Mutations in a minibinder against L-rhamnose mutarotase

The target is bacterial L-rhamnose mutarotase: MTKRYTMALDLKDDPTLIAEYEKFHQAVWPEIQKSIKDAGIEVMEIYRWENRLFMIMETTEDFSFEKKAAMDAANPKVREWEDLMWTYQQGLPGVPEGEKWQVMNKIFEL

The starting design is a minibinder of 68 residues: QNSEIAKTKKKLKRFKKELKIFREYLKEAKKNPGSPENRKIIKIIKKYIKMLEKEIKKLERKLAKMQQ

Here is the predicted structure of the unmutated complex.
Amino acid sequence: MTKRYTMALDLKDDPTLIAEYEKFHQAVWPEIQKSIKDAGIEVMEIYRWENRLFMIMETTEDFSFEKKAAMDAANPKVREWEDLMWTYQQGLPGVPEGEKWQVMNKIFEL
Amino acid sequence: QNSEIAKTKKKLKRFKKELKIFREYLKEAKKNPGSPENRKIIKIIKKYIKMLEKEIKKLERKLAKMQQ
Repeated sequence: MTKRYTMALDLKDDPTLIAEYEKFHQAVWPEIQKSIKDAGIEVMEIYRWENRLFMIMETTEDFSFEKKAAMDAANPKVREWEDLMWTYQQGLPGVPEGEKWQVMNKIFEL
Repeated sequence: QNSEIAKTKKKLKRFKKELKIFREYLKEAKKNPGSPENRKIIKIIKKYIKMLEKEIKKLERKLAKMQQ
């Protein structure tokens, strides 16, 4: 059985920074791809509209955000990647400083 | 009944394996305990270890009841 999450985040509203962010995602570091798979994330897709990002994740049943956080904390390469990504990203309006991706609520399903 | 016992045993084995792994991560992080960055890392890992320990105890009680 799999779980699905949808999340939002912004990029800094600068066309040059947005282009650089997208370029990094053309060749995501192998260590980061491995960390995502090891956490039990089977599908990860990121979409952009203007400076707004939307992520879809599908995960194994035993995935949790607490597990992911602990794995990331123990992985220097992930910490390096997240620091780099934060130079391009910014929190959504009204979200506490330093918080990144926000889990979205499903409001309709056919 | 036997299917639920098997599922519980499998989940218990998986969580015990994770606990061992995260205890090793904690040991590694504690090698530099004075770093503000490492203190944050230790806190995050300890939180997940506590959650695992709690879940393991819950599963062990469940398994014990099913096997009486």

All structures and binding outcomes described here are computed, and none has been measured.

Step 1. E18K reverses a charge on the binder's first helix, where E18 packs against the target's K67, forms a salt bridge with it and lies near the target's D62. The E18K variant is predicted to bind far worse than the starting design, which remains the incumbent. No reliable pose emerges. A plausible cause is that lysine, although complementary to D62, brings a positive charge next to K67.

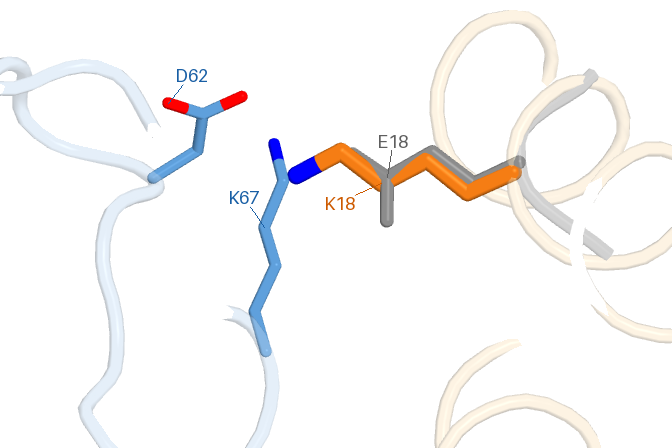
E18K laid onto the earlier pose, with the old side chain in gray, the new one in orange and target residues D62 and K67 in blue. The close-ups each come from a single predicted structure, whose polar contacts are dashed; the text goes by what most predictions agree on, which may be fewer bonds.

Step 2. F22M replaces a first-helix ring that rests on the target's A70 and M71. For this variant, computed binding is weaker than that of the incumbent. The binder cannot be placed with confidence. Methionine is hydrophobic but flexible, and this patch may prefer the broad, rigid face of a ring.

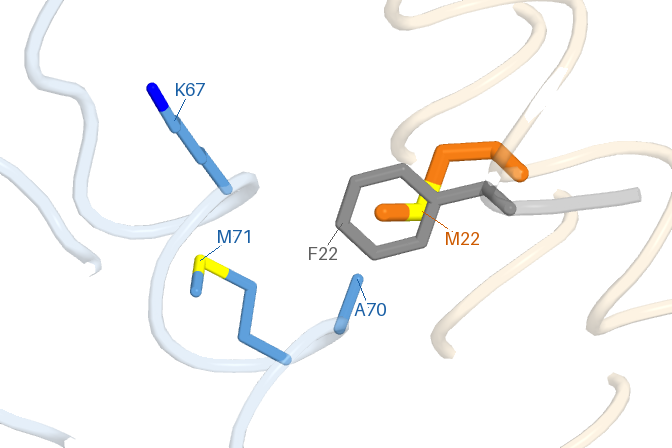
F22M, with target residues K67, A70 and M71.

Step 3. M51Y alters the binder's second helix, where M51 lies against the target's E66. The mutation has essentially no effect on predicted binding, and the incumbent stays. Tyrosine finds no lasting partner on the target, which suggests that the methionine contact is dispensable.

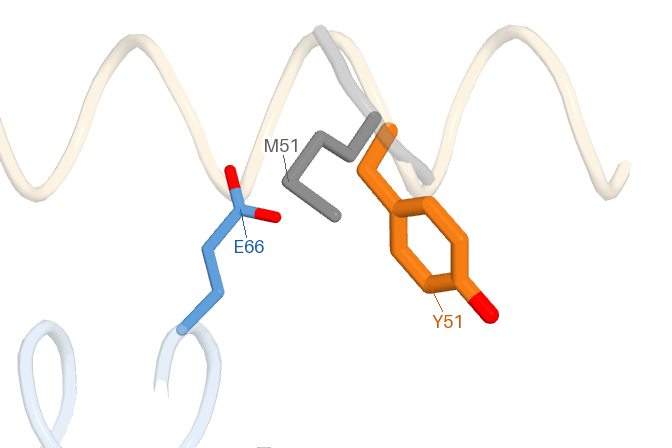
M51Y, with target residue E66.

Step 4. M51Q exchanges the same methionine, beside the target's E66, for a polar amide. The predicted outcome is a gain of affinity, and this variant becomes the incumbent. Glutamine makes no persistent contact, but the pose shifts. Binder I21 now packs against target D38, binder Y25 hydrogen-bonds to D38 and leaves target A74, and binder F22 trades target A70 for K67. The salt bridge from binder E37 to target R79 is lost. The benefit seems to come from this reseating, though the contacts do not show why glutamine brings it about.

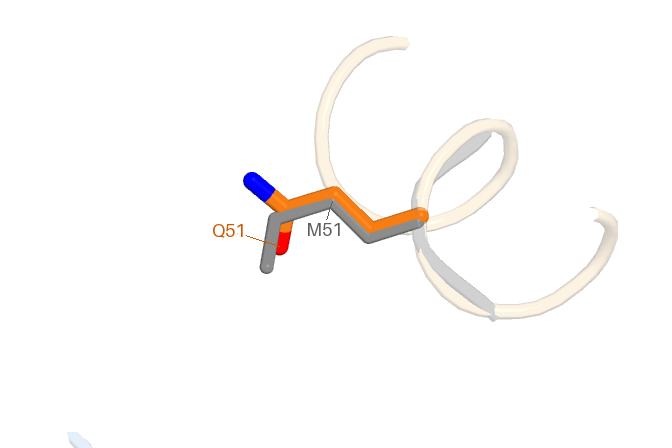
M51Q, with the old binder laid onto the new pose and no target residue near enough to draw.

Step 5. Consider E37S, which shortens a second-helix residue that no longer has a stable contact with the target. Relative to the incumbent, predicted affinity is lowered, so E37 is kept. Serine has no regular partner either, and the contacts leave the loss unexplained.

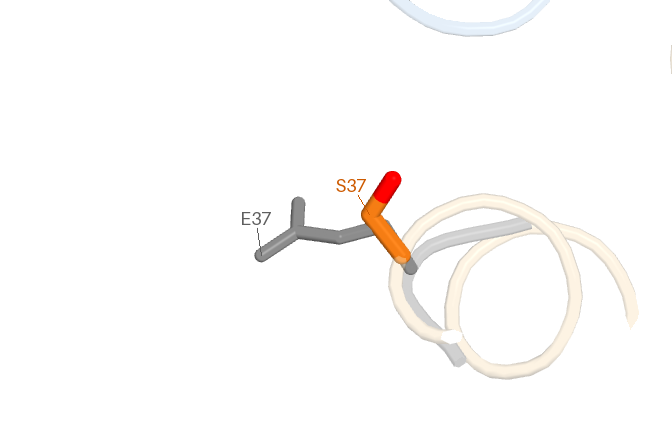
E37S, with no target residue near enough to draw.

Step 6. E18Y+Y25S changes two first-helix residues. Binder E18 pairs with target K67 near D62, while binder Y25 hydrogen-bonds to target D38 and packs against D38 and M71. The variant is predicted to bind far worse than the incumbent. It has no dependable pose. Serine is probably too short to replace the contacts of Y25, and tyrosine may crowd position 18, but their effects cannot be separated.

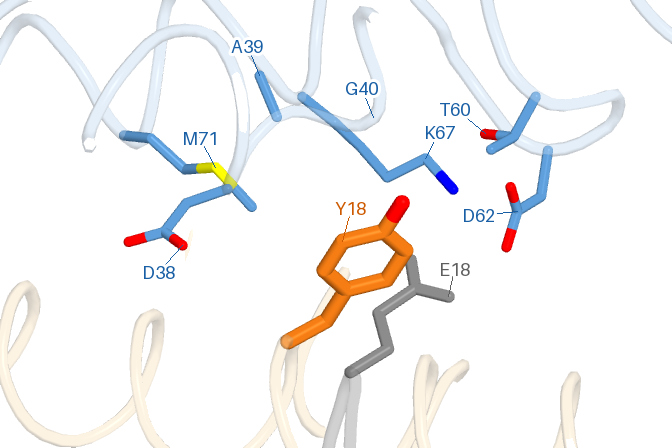
The E18Y mutation, with target residues including D38, D62, K67 and M71.

Step 7. E18R puts a long, basic side chain in place of the binder glutamate paired with target K67. Here modelled binding is weaker than that of the incumbent. Arginine forms a salt bridge with target D62 and a hydrogen bond to the backbone of target D38. However, two other salt bridges vanish, from binder R14 to D62 and from binder K47 to target E66. The arginine may compete with R14 and, like lysine, sit poorly near K67.

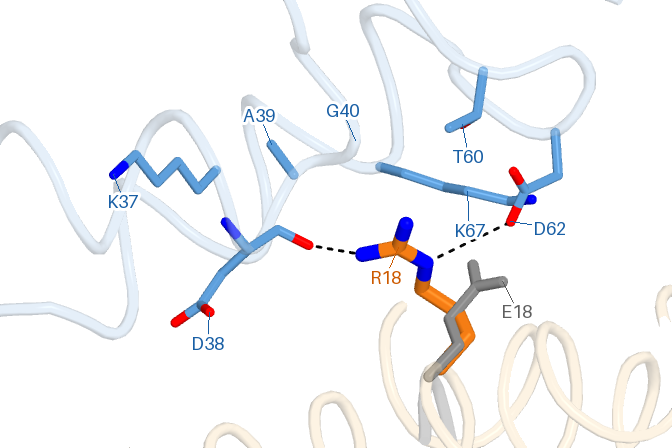
E18R, with target residues including D38, D62 and K67.

Step 8. I45F enlarges a second-helix residue that only grazes the target's A70 and A74. The mutation weakens predicted binding and is not kept. The ring packs against target A70, M71 and A74, and binder I41 also reaches A74. Meanwhile binder E28 loses target P76, and binder K47 and Y48 lose their salt bridge and packing, respectively, with target E66. Extra bulk in one place appears to loosen the fit elsewhere.

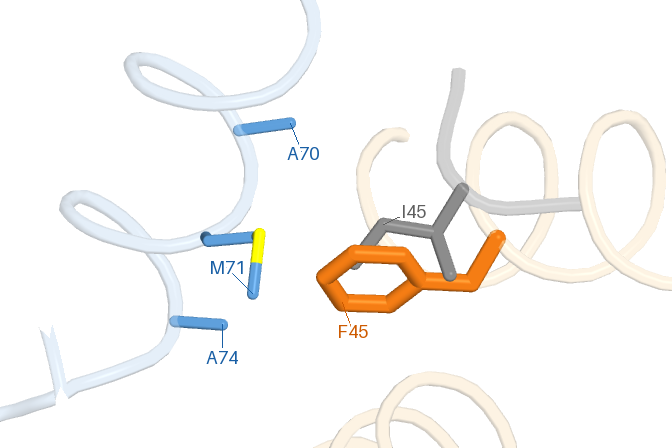
I45F, with target residues A70, M71 and A74.

Step 9. I41A trims a second-helix side chain that lies on the target's A70 and A73. The prediction is a gain of affinity, and I41A joins M51Q in the incumbent. Alanine retains only the A70 contact, but binder A29 now meets target A74 and binder I45 settles against A70. A smaller side chain probably lets both helices approach this alanine-rich stretch of target helix more closely.

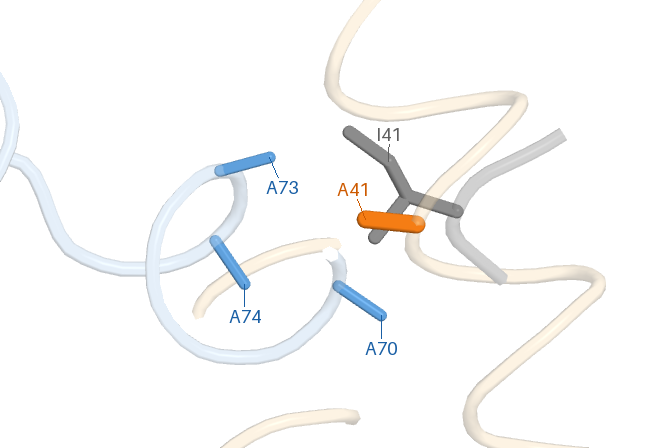
I41A, with target residues A70, A73 and A74.

Step 10. Consider E18D+F22Y, which shortens the binder acid paired with target K67 and adds a hydroxyl to the ring lying on target K67 and M71. Predicted affinity is raised relative to the incumbent, and both mutations are carried forward. Binder D18 stays near target D62 but lacks the salt bridge. Binder Y22 keeps the ring's packing and adds a hydrogen bond to K67, while binder Y48 gains one to target S64. These bonds may outweigh the lost ion pair, though neither mutation can be credited alone.

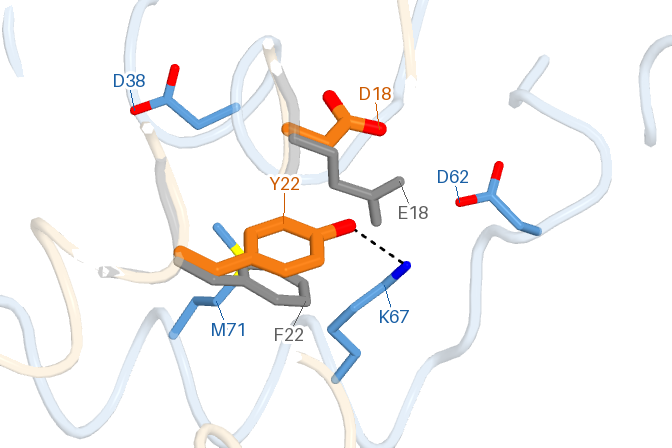
E18D+F22Y, with target residues D38, D62, K67 and M71.

Step 11. Y48R replaces a second-helix tyrosine that hydrogen-bonds to the target's S64 and E66 and packs against E66 and K67. The Y48R variant is expected to bind far worse than the incumbent. No convincing pose is found. Arginine could in principle pair with E66, but it presumably cannot reproduce the combination of a flat ring and a well-placed hydroxyl.

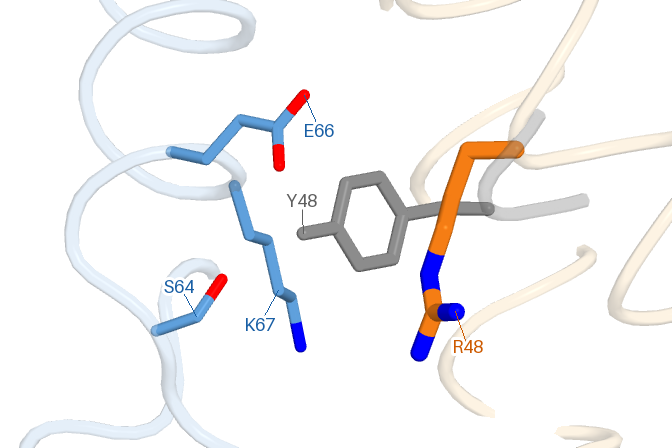
Y48R, with target residues S64, E66 and K67.

Step 12. A29K introduces a long, charged side chain where the first helix touches the target's A74. This variant's computed binding is far weaker than that of the incumbent. The binder adopts a different pose, with K29 forming a salt bridge to target E20 and a hydrogen bond to target Y88. Lysine probably does not fit against A74, so its new bonds are best read as a sign of displacement.

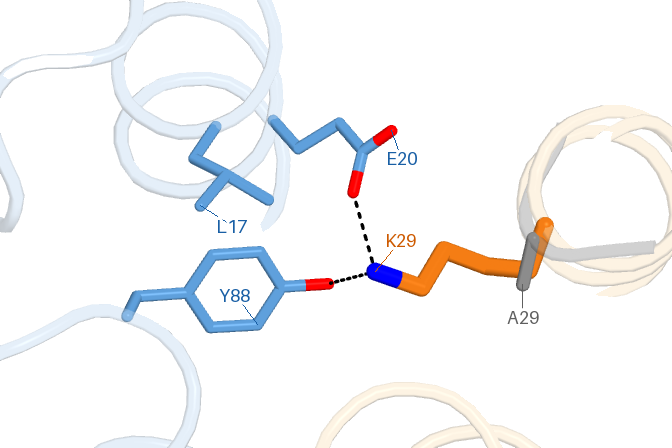
A29K, with the old binder laid onto the new pose beside target residues L17, E20 and Y88.

Step 13. Y25W+K47Y alters both helices. Binder Y25 lies on target D38 and M71 and hydrogen-bonds to D38, while binder K47 forms a salt bridge with target E66. The pair greatly weakens predicted binding and is dropped. The binder's placement becomes uncertain. Tryptophan is bulkier than tyrosine and lacks its hydroxyl, and position 47 loses its charge, so either change or both could be responsible.

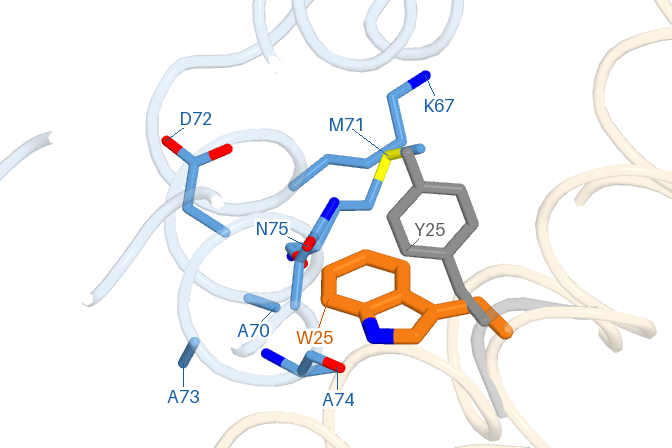
The Y25W mutation laid onto the earlier pose, with target residues including A70, M71 and A74.

Step 14. A41R places a large cation where the binder's alanine meets the target's A70. The predicted outcome is a large loss of affinity against the incumbent. In an altered pose, R41 packs against target L84, T87 and Y88, hydrogen-bonds to the side chain and backbone of T87, and lies near the like charge of target K12. Together with I41A, this suggests that position 41 has little room at the original site.

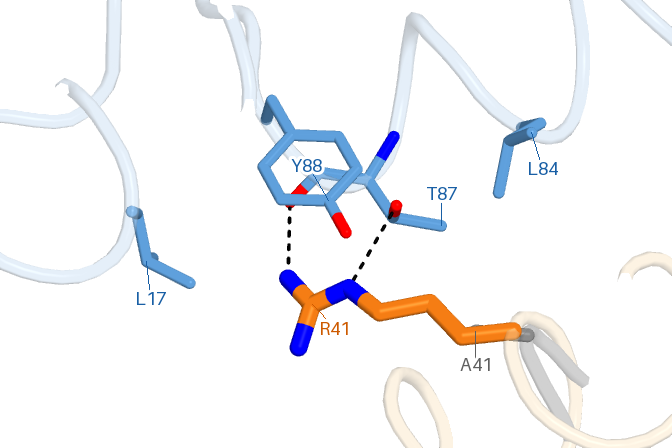
A41R, with the old binder laid onto the new pose beside target residues L17, L84, T87 and Y88.

Step 15. Consider I21N, which makes polar a first-helix residue packed against the target's D38. Relative to the incumbent, modelled affinity is sharply lowered. No trustworthy pose results. Although D38 is charged, the contact seems to call for nonpolar packing, and asparagine's weak preference for helices may add to the cost.

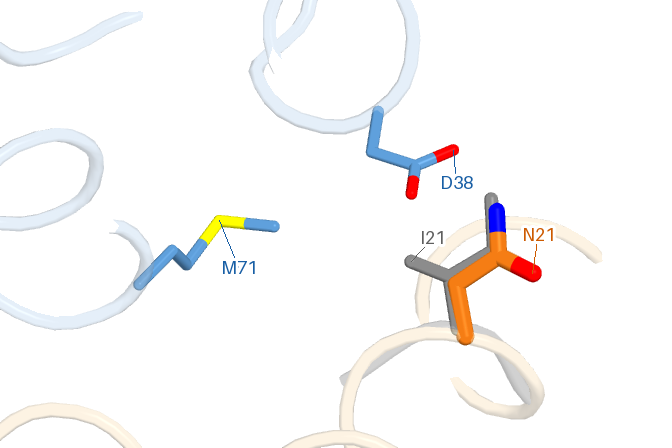
I21N laid onto the earlier pose, with target residues D38 and M71.

Step 16. A29M substitutes a long, uncharged side chain for the binder alanine on target A74. The A29M variant is predicted to bind far worse than the incumbent. The pose changes, with M29 resting on target E20 and F24. Since lysine and methionine both displace the binder, size is a likelier obstacle than charge.

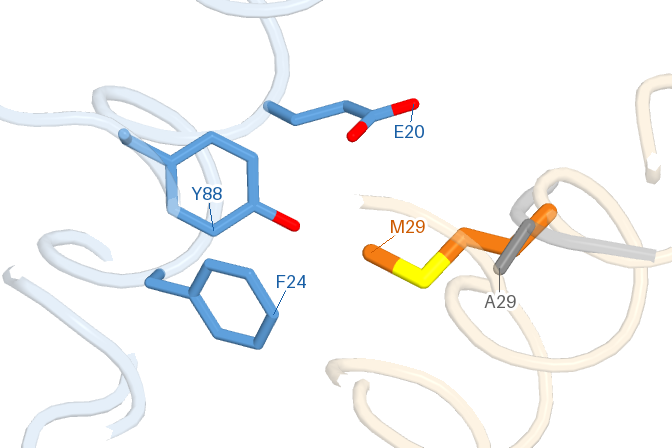
A29M, with the old binder laid onto the new pose beside target residues E20, F24 and Y88.

Step 17. R14P+Y25H replaces the first-helix arginine paired with target D62 and the tyrosine that contacts target D38 and M71. Computed binding for this variant is far weaker than that of the incumbent. Its pose cannot be assigned reliably. Proline removes the charge and may distort the helix, while histidine may not reach D38 as tyrosine does. The share of each is unknown.

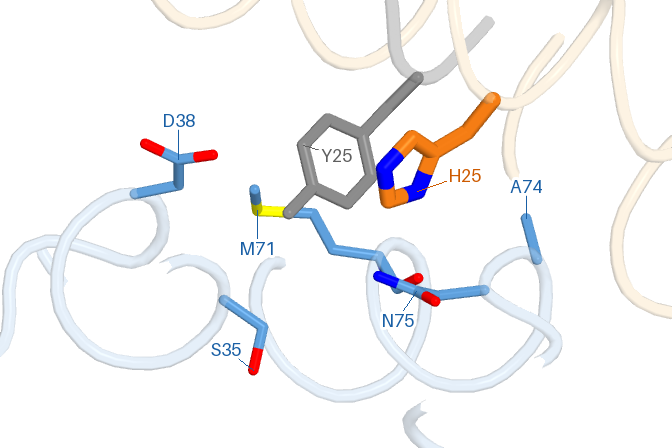
The Y25H mutation, with target residues including D38, M71 and A74.

The best design overall is the incumbent from step 10, E18D+F22Y+I41A+M51Q, which is predicted to bind far better than the starting design and has a confidently modelled interface.

Its sequence is: QNSEIAKTKKKLKRFKKDLKIYREYLKEAKKNPGSPENRKAIKIIKKYIKQLEKEIKKLERKLAKMQQ

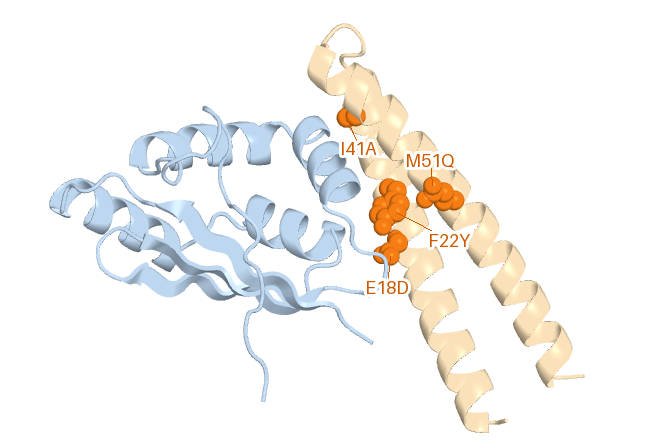
The final complex, with the target in pale blue, the binder in pale orange and the side chains that differ from the start as orange spheres.

Against this target, the predictions favor aromatic side chains that both pack and hydrogen-bond. Binder Y22 lies on target K67 and M71, binder Y25 on target D38 and M71, and binder Y48 engages target S64, E66 and K67. A nonpolar residue at binder position 21 adds packing against D38. Opposite the target's A70 and A74, they favor a low, hydrophobic surface, with alanine at binder positions 29 and 41 and isoleucine at 44 and 45.

Around these contacts, the favored design pairs binder R14 with target D62 and binder K47 with target E66. It keeps an acid at position 18, even without a salt bridge, and carries E37 and Q51, although neither steadily touches the target. The predictions disfavor a positive charge at binder position 18, loss of the ring at 22 or 48, asparagine at 21, and added bulk at 29, 41 or 45. Replacements of Y25 also fare poorly, though each comes with a second mutation. New contacts made by a larger side chain should be weighed against those that the rest of the binder gives up.